Engineer: The target is a glutathione S-transferase family protein from Gammaproteobacteria.

Target sequence: MIKVFGYPNTRSLRITWLLEELGLDYDYQLVDLAKAEHHSDWYRAINPNGKVPAINDGDLVMFESAAIASYLADKYGDNRMIPEVGTLERGLYEQWNRYAVCELEQPLWTIAKSKFALPKEHRVAQIQPTSVWEFQQALKVLSQGLGDNDYLVGNRFTVADILVAQTLQWGVVFKQTIEQPNLQAYRERMLARPAVARAMQREADALANQQQTES

Starting nanobody: QVQLVESGGGVVQPGRSLRLSCAASGFTSDILYMGWYRQAPGKQRELVASIYKLNGAINYADSVKGRFTISRDNSKNTMYLQMNSLKPEDTAVYYCARLVLLGEGPFLSKFYWGQGTQVTVSS

A model of the two together, with the target as the first chain:
Amino acid sequence: MIKVFGYPNTRSLRITWLLEELGLDYDYQLVDLAKAEHHSDWYRAINPNGKVPAINDGDLVMFESAAIASYLADKYGDNRMIPEVGTLERGLYEQWNRYAVCELEQPLWTIAKSKFALPKEHRVAQIQPTSVWEFQQALKVLSQGLGDNDYLVGNRFTVADILVAQTLQWGVVFKQTIEQPNLQAYRERMLARPAVARAMQREADALANQQQTES
Amino acid sequence: QVQLVESGGGVVQPGRSLRLSCAASGFTSDILYMGWYRQAPGKQRELVASIYKLNGAINYADSVKGRFTISRDNSKNTMYLQMNSLKPEDTAVYYCARLVLLGEGPFLSKFYWGQGTQVTVSS
Repeated sequence: MIKVFGYPNTRSLRITWLLEELGLDYDYQLVDLAKAEHHSDWYRAINPNGKVPAINDGDLVMFESAAIASYLADKYGDNRMIPEVGTLERGLYEQWNRYAVCELEQPLWTIAKSKFALPKEHRVAQIQPTSVWEFQQALKVLSQGLGDNDYLVGNRFTVADILVAQTLQWGVVFKQTIEQPNLQAYRERMLARPAVARAMQREADALANQQQTES
Repeated sequence: QVQLVESGGGVVQPGRSLRLSCAASGFTSDILYMGWYRQAPGKQRELVASIYKLNGAINYADSVKGRFTISRDNSKNTMYLQMNSLKPEDTAVYYCARLVLLGEGPFLSKFYWGQGTQVTVSS
């Protein structure tokens, strides 16, 4: 049984979305960020960085959402969500997998760190305009790479699309402009997939159940 | 002050219909979800139906698909649950709910709940 450690409206959606696309059964364990549970000893034993998502799969405990997604797609997906190892398409997949977290996400995470996620004494407000600019540059490269295609890699939906689409949504939540029409359409098309609504509901239900026990 | 108020519950015979309403007031923060949950005696609160605010996607519990319909009237800030072909197992307290982003950025969220309305399906 796969267990996902997560919290609604976070990068944990990358993993719950993938699991719903694969049609796999999984347990979901809320890590209540509002109560700083991500700082607890028990969670830090699972993910020393204190972030979500993380997973448990048998004897494996693992973090880093992009790595988790590749692991699950390789192990359980029968090549449906990730290109086969050793192919040219796998090379392009690995490019966009890394691009999503290293180039597209990082400016948004830097904005979060400068505004909310770090202790106040470690925040650097002056970095925010640079981060906004960097996100815009990352969007330009992404738009060129997508072109007129429906998906980033080959003619099919892969984990790369999950990582990128979730990150584009993060940009929208942070009020960033996405100027490129192909990216606007891509984000809407990806987020309209039925698995997204199921994944979001699974995470929302975990929070709802926790608040029931507290009231 | 935020508030959710349910109405429309009652006692009905199997096969009949009810329509629940949830009036909302005082919400100024971004909303992620709105929906209906229910709790039968001795059971945990469970999802009945929800609407994801971003794209309008609707999710139903399997036990109510095809019988219940969630909808909303944004001009009245009111959400509805139309419950058709009611069964005894639908007996529960029905709660409306909203999942809301807290003001310290989009990583924190909280459910707000109404007080509940009783629905009883019996002969």

Analyst: All structures and all effects on binding here are computed, not measured.

Engineer: The binder's Ser50, in CDR2, hydrogen-bonds to target Gln201. With Ser50Thr, would you call the result a stronger or weaker binder?

Analyst: Weaker, by prediction. Threonine keeps the hydrogen bond and also presses against Gln201, but CDR3 shifts, gaining target Phe116 while losing contacts with target Phe174 and Leu33. The extra methyl may disturb how the binder sits.

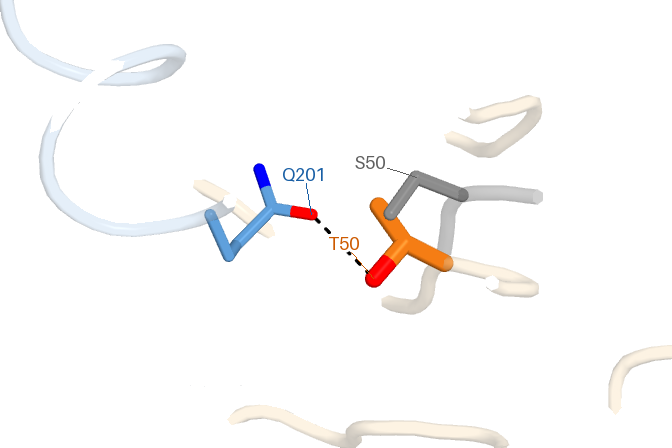
Ser50Thr, with the old side chain in gray, the new one in orange and target Gln201 in blue. The close-ups each come from a single predicted structure, whose polar contacts are dashed; the text follows the consensus of the predictions, so the two can differ.

Engineer: Tyr33 in CDR1 rests against target Gln201 and Ala204. If I introduce Tyr33Leu, does binding go down?

Analyst: No, predicted binding rises sharply, and this mutant becomes the baseline. Leucine only grazes those two residues, so added contact isn't the explanation. Perhaps the tyrosine ring is too bulky for this helix to settle against the binder.

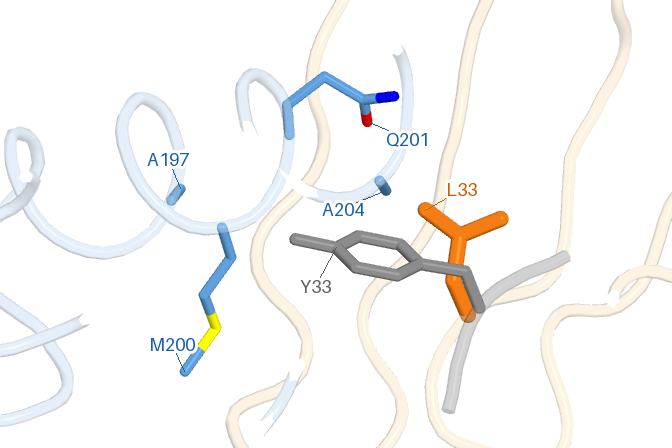
Tyr33Leu beside target Ala197, Met200, Gln201 and Ala204.

Engineer: Leu101 in CDR3 contacts target Asn9. Is binding preserved in the Leu101Arg mutant?

Analyst: No, it's predicted to fall, so the baseline stands. Arginine reaches target Val173 but brings its positive charge near target Lys175, and repulsion may outweigh the new contact.

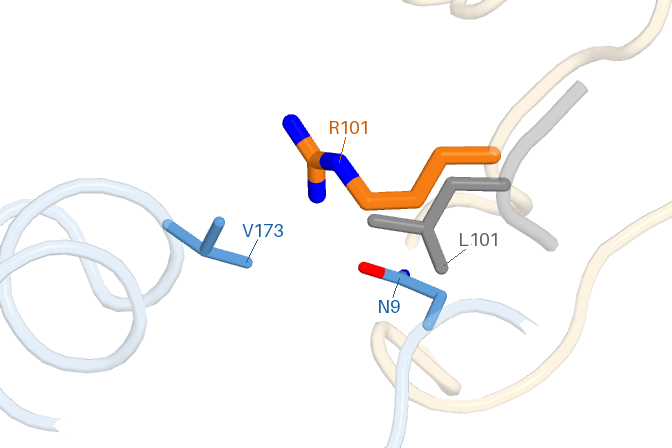
Leu101Arg with target Asn9 and Val173.

Engineer: Gly103 in CDR3 has no lasting contact with the target. What's the effect of Gly103Leu?

Analyst: Neutral, as modelled. Leucine finds no stable partner either, which probably leaves its hydrophobic side chain with nothing to contribute. Glycine stays.

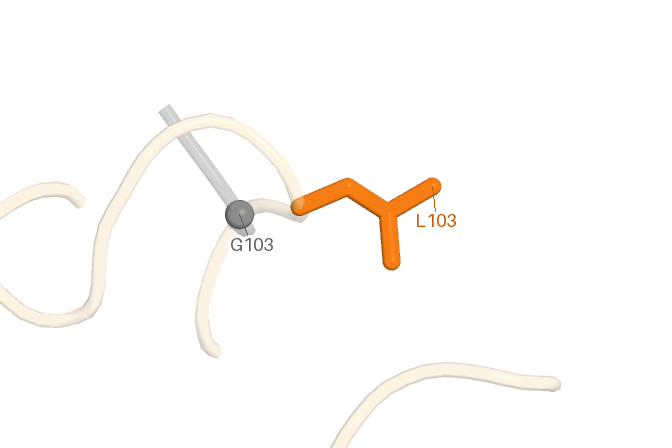
Gly103Leu, with no target residue near enough to draw.

Engineer: Asp30 in CDR1 forms a salt bridge with target Lys175. Verdict on Asp30Trp?

Analyst: Detrimental in the prediction. Tryptophan gives up the charge pair and merely brushes target Gln169, Val172 and Val173. A large ring left mostly unburied is probably poor compensation.

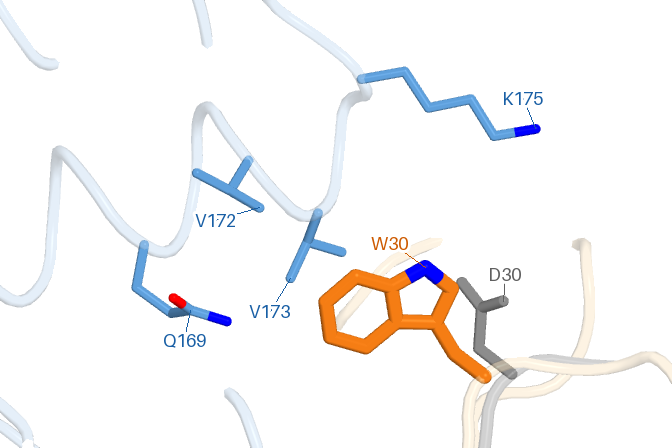
Asp30Trp near target Gln169, Val172, Val173 and Lys175.

Engineer: Glu104 in CDR3 just grazes target Phe116. Is the Glu104Asp mutant a stronger or weaker binder than the baseline?

Analyst: Neither; it's computed to be about on par and isn't kept. Aspartate has the same charge and the same faint contact, so side-chain length seems to matter little here.

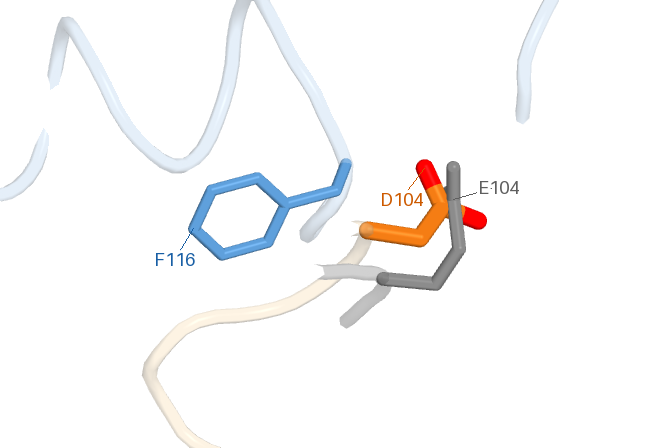
Glu104Asp next to target Phe116.

Engineer: Leu54 in CDR2 lies against target Gln169 and Leu191. Phe111 in CDR3 covers target Ala204, Leu207 and Ala208, with a backbone hydrogen bond to Gln211. Would Leu54Glu plus Phe111Pro make a stronger or weaker binder?

Analyst: Far weaker, by prediction. No reliable bound arrangement emerges, so I can't describe new contacts. Glutamate puts charge where a hydrophobic side chain sat, while proline removes an aromatic ring and constrains the backbone. Either or both could be responsible.

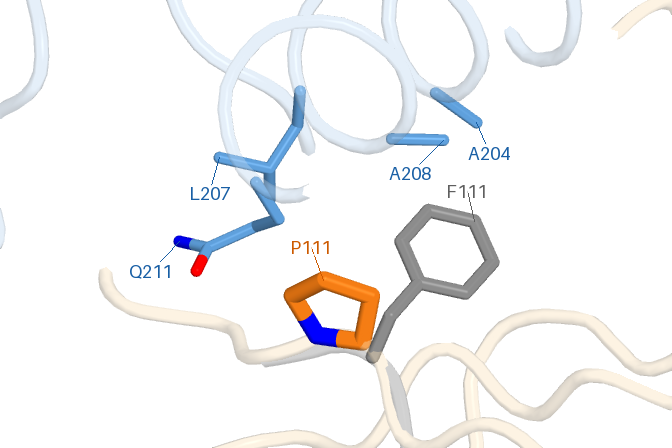
Phe111Pro with target Ala204, Leu207, Ala208 and Gln211.

Engineer: In CDR3, Phe107 leans on target Trp170, and the backbone of Ser109 hydrogen-bonds to target Tyr7. If I introduce Phe107Asp and Ser109Trp, does binding go down?

Analyst: Yes, it's expected to drop. The aspartate lies against target Ala34, and the tryptophan meets target Pro8, Asn9 and Met200. CDR3 gains other contacts, but the Trp170 contact and Tyr7 bond disappear. Binder Leu32 also leaves target Asn9, and binder Asn55 and Asn59 lose their bonds to the target backbone. The pair seems to displace the binder, though neither mutation can be singled out.

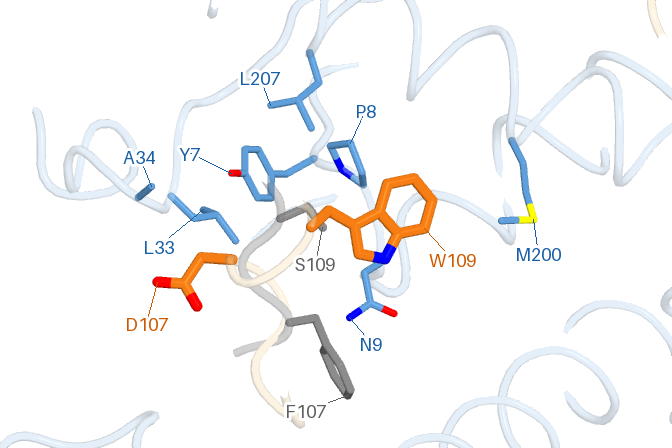
Phe107Asp and Ser109Trp among target Tyr7, Pro8, Asn9, Ala34 and Met200.

Engineer: In CDR2, Asn55 hydrogen-bonds to the backbone of target Leu191. Asn59 does likewise with target Ala197, resting against it and Gln201. Is binding preserved with Asn55Val and Asn59Tyr?

Analyst: Yes, essentially preserved in the model, and the baseline is unchanged. Valine contacts target Leu191 and Met200, tyrosine covers target Ala197, Arg198 and Gln201, and binder Tyr52 gains a hydrogen bond to Gln201. These gains plausibly offset the lost bonds.

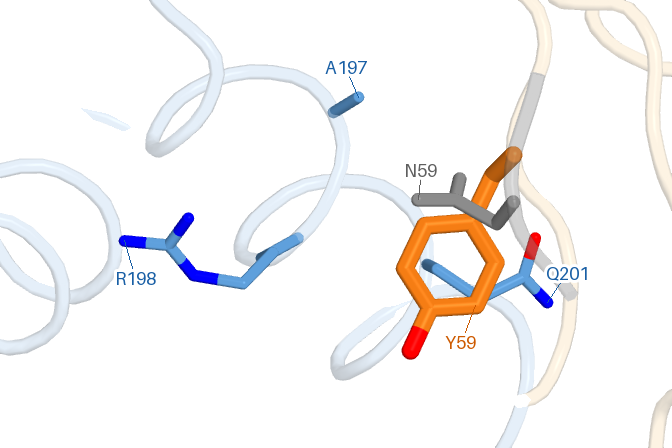
Asn59Tyr beside target Ala197, Arg198 and Gln201.

Engineer: Binder Ser109 bonds to target Tyr7, and binder Phe111 sits over target Ala204, Leu207 and Ala208. What's the effect of Ser109Thr with Phe111Gly?

Analyst: Strongly negative, as computed. The backbone bonds to target Tyr7 and Gln211 survive, and binder Leu99 reaches target Leu207, though binder Asn59 loses its Ala197 bond. Glycine has no side chain to cover the helix's hydrophobic patch. That is the likelier cause, but this pair alone can't establish it.

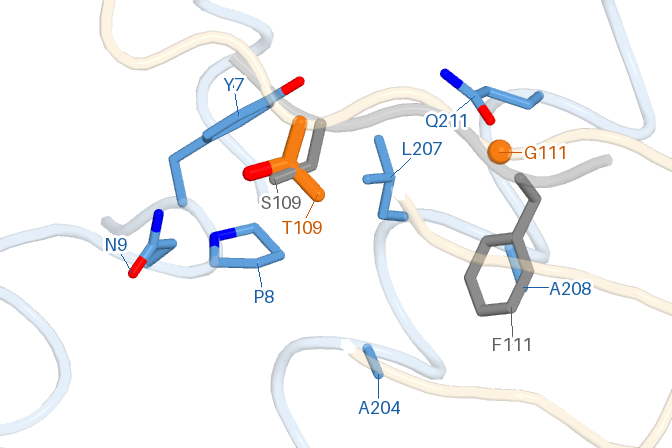
Ser109Thr and Phe111Gly with target Tyr7, Ala204, Leu207, Ala208 and Gln211.

Engineer: In CDR3, Leu101 contacts target Asn9, and Gly105 skims target Phe116. Verdict on Leu101Arg with Gly105Asp?

Analyst: Beneficial, by prediction, and both join the baseline. Arginine hydrogen-bonds to Asn9 and contacts target Val173, aspartate settles against Phe116, and binder Leu108 gains target Tyr7. Leu101Arg alone fared worse on the same baseline, so Gly105Asp makes the difference, perhaps by positioning the loop or offsetting the arginine's charge. Whether it would help alone is unknown.

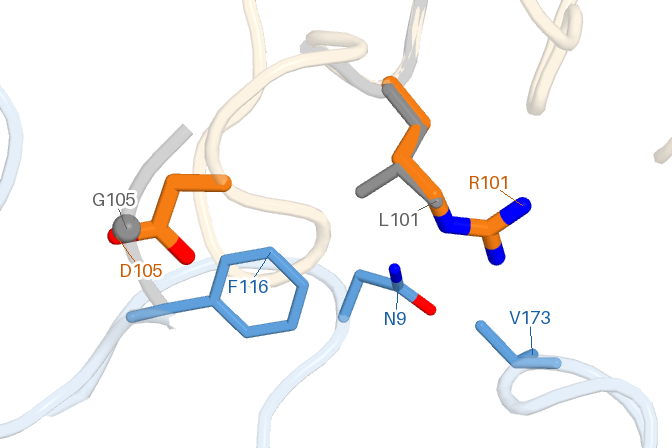
Leu101Arg and Gly105Asp with target Asn9, Phe116 and Val173.

Engineer: Binder Asn59 bonds to the backbone of target Ala197 and touches Gln201. Is the Asn59His mutant stronger or weaker than the baseline?

Analyst: Neither; predicted binding is comparable, so asparagine stays. Histidine keeps the Gln201 contact without the hydrogen bond, suggesting that this bond contributes little.

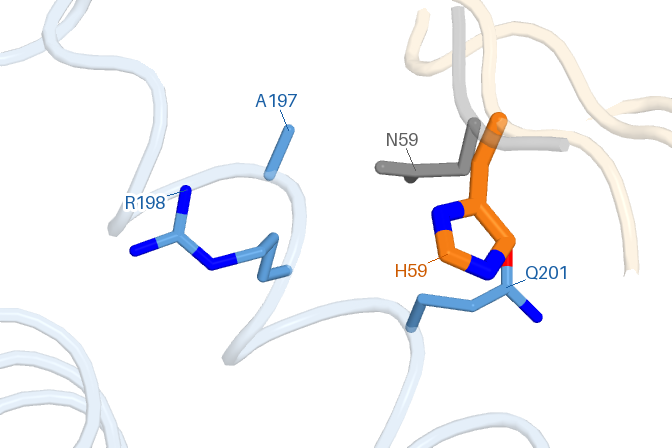
Asn59His near target Ala197, Arg198 and Gln201.

Engineer: In CDR3, Pro106 nestles against target Phe116 and Phe174, with a backbone hydrogen bond to Asn9. Binder Lys110 hardly reaches target Leu207 and Gln211. With Pro106Gly and Lys110Pro, would you call the binder stronger or weaker?

Analyst: Much weaker, as modelled. Glycine loses the bond and only brushes Phe116, while the new proline has no lasting partner. Binder Glu104 gains target Lys175, but binder Phe107 leaves target Ala112 and binder Asn59 loses its contacts. Loosening one part of the loop while stiffening another may spoil its shape; the two effects can't be separated.

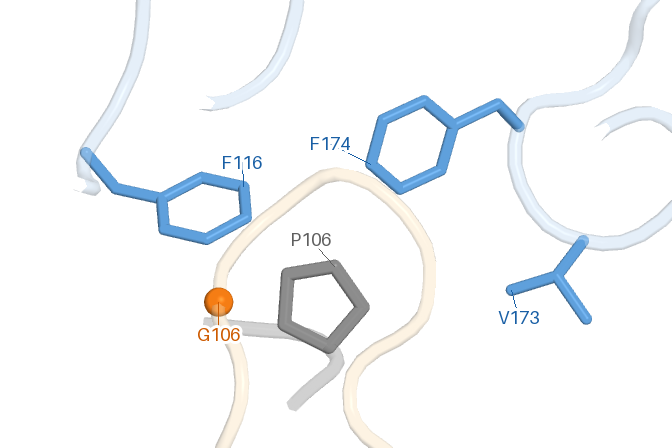
Pro106Gly with target Phe116, Val173 and Phe174.

Engineer: Binder Leu33 now rests on target Gln201, and binder Arg101 engages target Asn9 and Val173. If I introduce Leu33Asp and Arg101Phe, does binding go down?

Analyst: Yes, predicted binding drops steeply. Aspartate only skims target Gln201 and Ala204. Phenylalanine loses the Asn9 bond and hardly reaches Val173, which binder Pro106 now contacts, and binder Leu108 leaves target Tyr7. The cost could come from the lost bond, from partly burying an unpaired charge, or both.

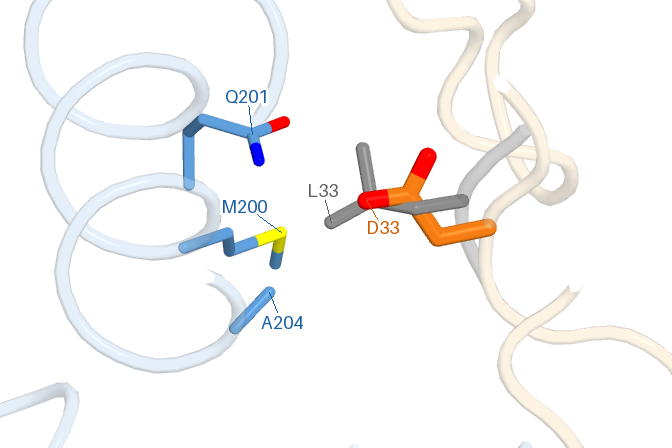
Leu33Asp beside target Met200, Gln201 and Ala204.

Engineer: Take that same leucine against target Gln201. Is binding preserved with Leu33Gln?

Analyst: Yes, it's predicted to hold, and leucine stays. Glutamine hydrogen-bonds to Gln201, while binder Asn59 loses its contact there. Since a polar and a hydrophobic residue do equally well, being neutral and slimmer than tyrosine may be what counts.

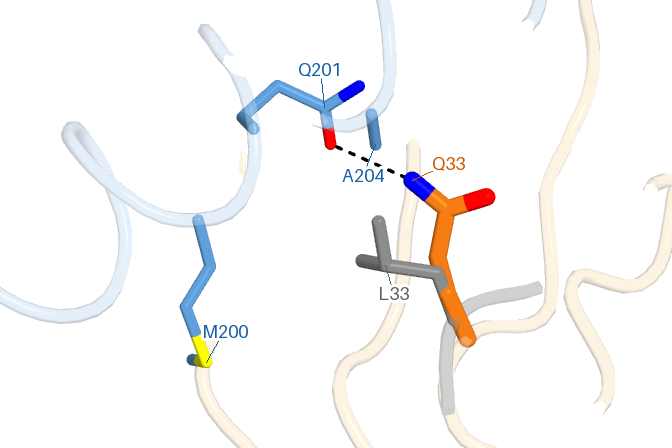
Leu33Gln beside target Met200, Gln201 and Ala204.

Engineer: Tyr52 in CDR2 lies across target Val196, Ala197 and Met200. What does Tyr52Ile do to binding?

Analyst: Positive, by prediction, so it enters the baseline. Isoleucine keeps Ala197 and Met200, and binder Asn59 moves its hydrogen bond from Ala197 to target Gln201. A compact hydrophobic side chain probably fits this helix better than a long ring.

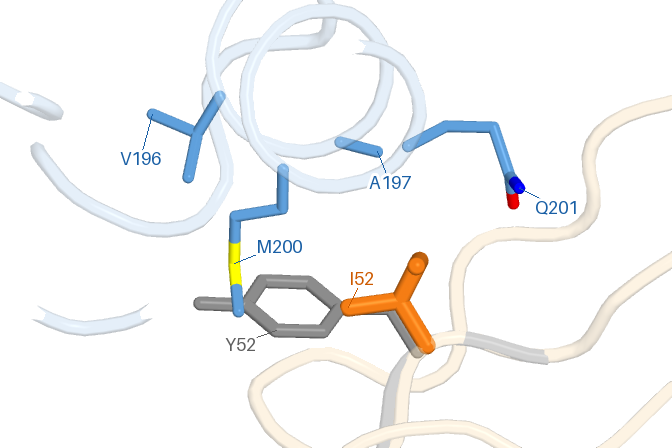
Tyr52Ile with target Val196, Ala197, Met200 and Gln201.

Engineer: So binder Ile52 contacts target Ala197 and Met200. Verdict on Ile52Leu?

Analyst: Neutral, as computed, and isoleucine remains. Leucine touches the same residues, although binder Leu99 loses target Ala204. Size and hydrophobicity appear to matter more than branching.

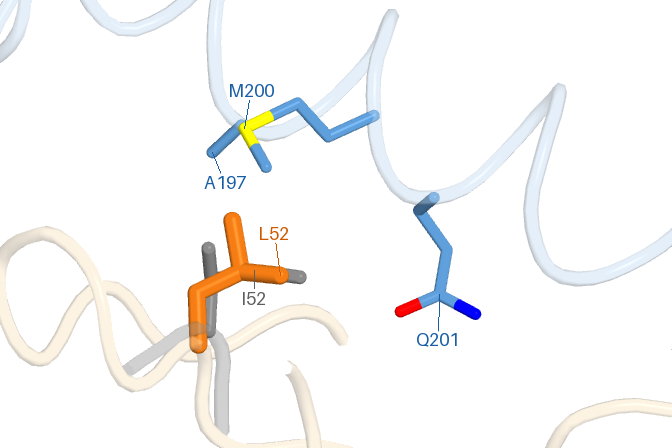
Ile52Leu with target Ala197, Met200 and Gln201.

Engineer: Binder Ser109 still has its backbone bond to target Tyr7. Is Ser109Thr alone stronger or weaker than the baseline?

Analyst: Neither, about level in the prediction, so serine stays. Threonine keeps that bond, adds another to Tyr7 and touches target Asn9, but binder Leu108 loses Tyr7, possibly cancelling the gain. This points to Phe111Gly as the damaging half of the earlier pair, although the baseline has since changed.

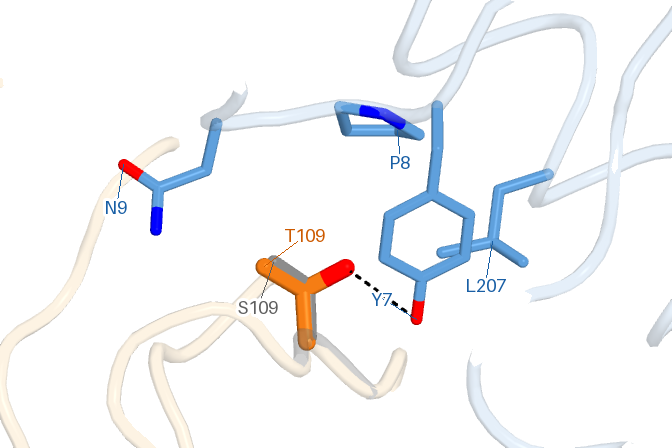
Ser109Thr near target Tyr7, Pro8, Asn9 and Leu207.

Engineer: Which design comes out best overall?

Analyst: The one carrying Tyr33Leu, Tyr52Ile, Leu101Arg and Gly105Asp. It's predicted to bind far better than the start, with a confidently modelled interface.

Final sequence: QVQLVESGGGVVQPGRSLRLSCAASGFTSDILLMGWYRQAPGKQRELVASIIKLNGAINYADSVKGRFTISRDNSKNTMYLQMNSLKPEDTAVYYCARLVRLGEDPFLSKFYWGQGTQVTVSS

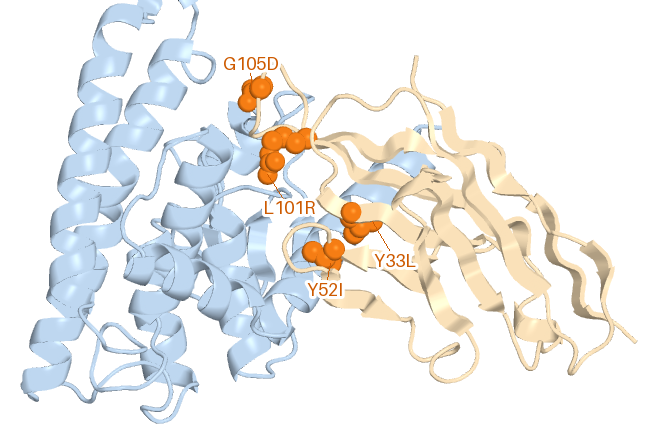
The final complex, with the target in pale blue, the binder in pale orange and the side chains that differ from the start as orange spheres.

Engineer: What does this target want from a binder?

Analyst: Along the target helix from Ala197 to Ala208, the predictions favor medium-sized, uncharged side chains: leucine or glutamine at binder position 33, and isoleucine or leucine at 52. The binder's Phe111 ring appears important for covering target Ala204, Leu207 and Ala208, while binder Tyr37, Ser50 and Asn59 hydrogen-bond to target Gln201.

In CDR3, they favor Arg101 together with Asp105, reaching target Asn9 and Phe116. Binder Pro106 and Phe107 meet the target's aromatic patch of Phe116, Trp170 and Phe174, and Leu54 in CDR2 covers target Leu191, though the evidence for these three comes from paired mutations. Binder Asp30 supplies a negative partner for target Lys175. Binder positions 55, 59, 103 and 104 tolerate the mutations tried, as 109 does threonine.

The predictions argue against tyrosine at 33 or 52, threonine at 50, tryptophan at 30 and Arg101 without Asp105. More tentatively, they discourage putting acids in place of hydrophobic contacts, or glycine and proline substitutions in the stretch of CDR3 from 106 to 111.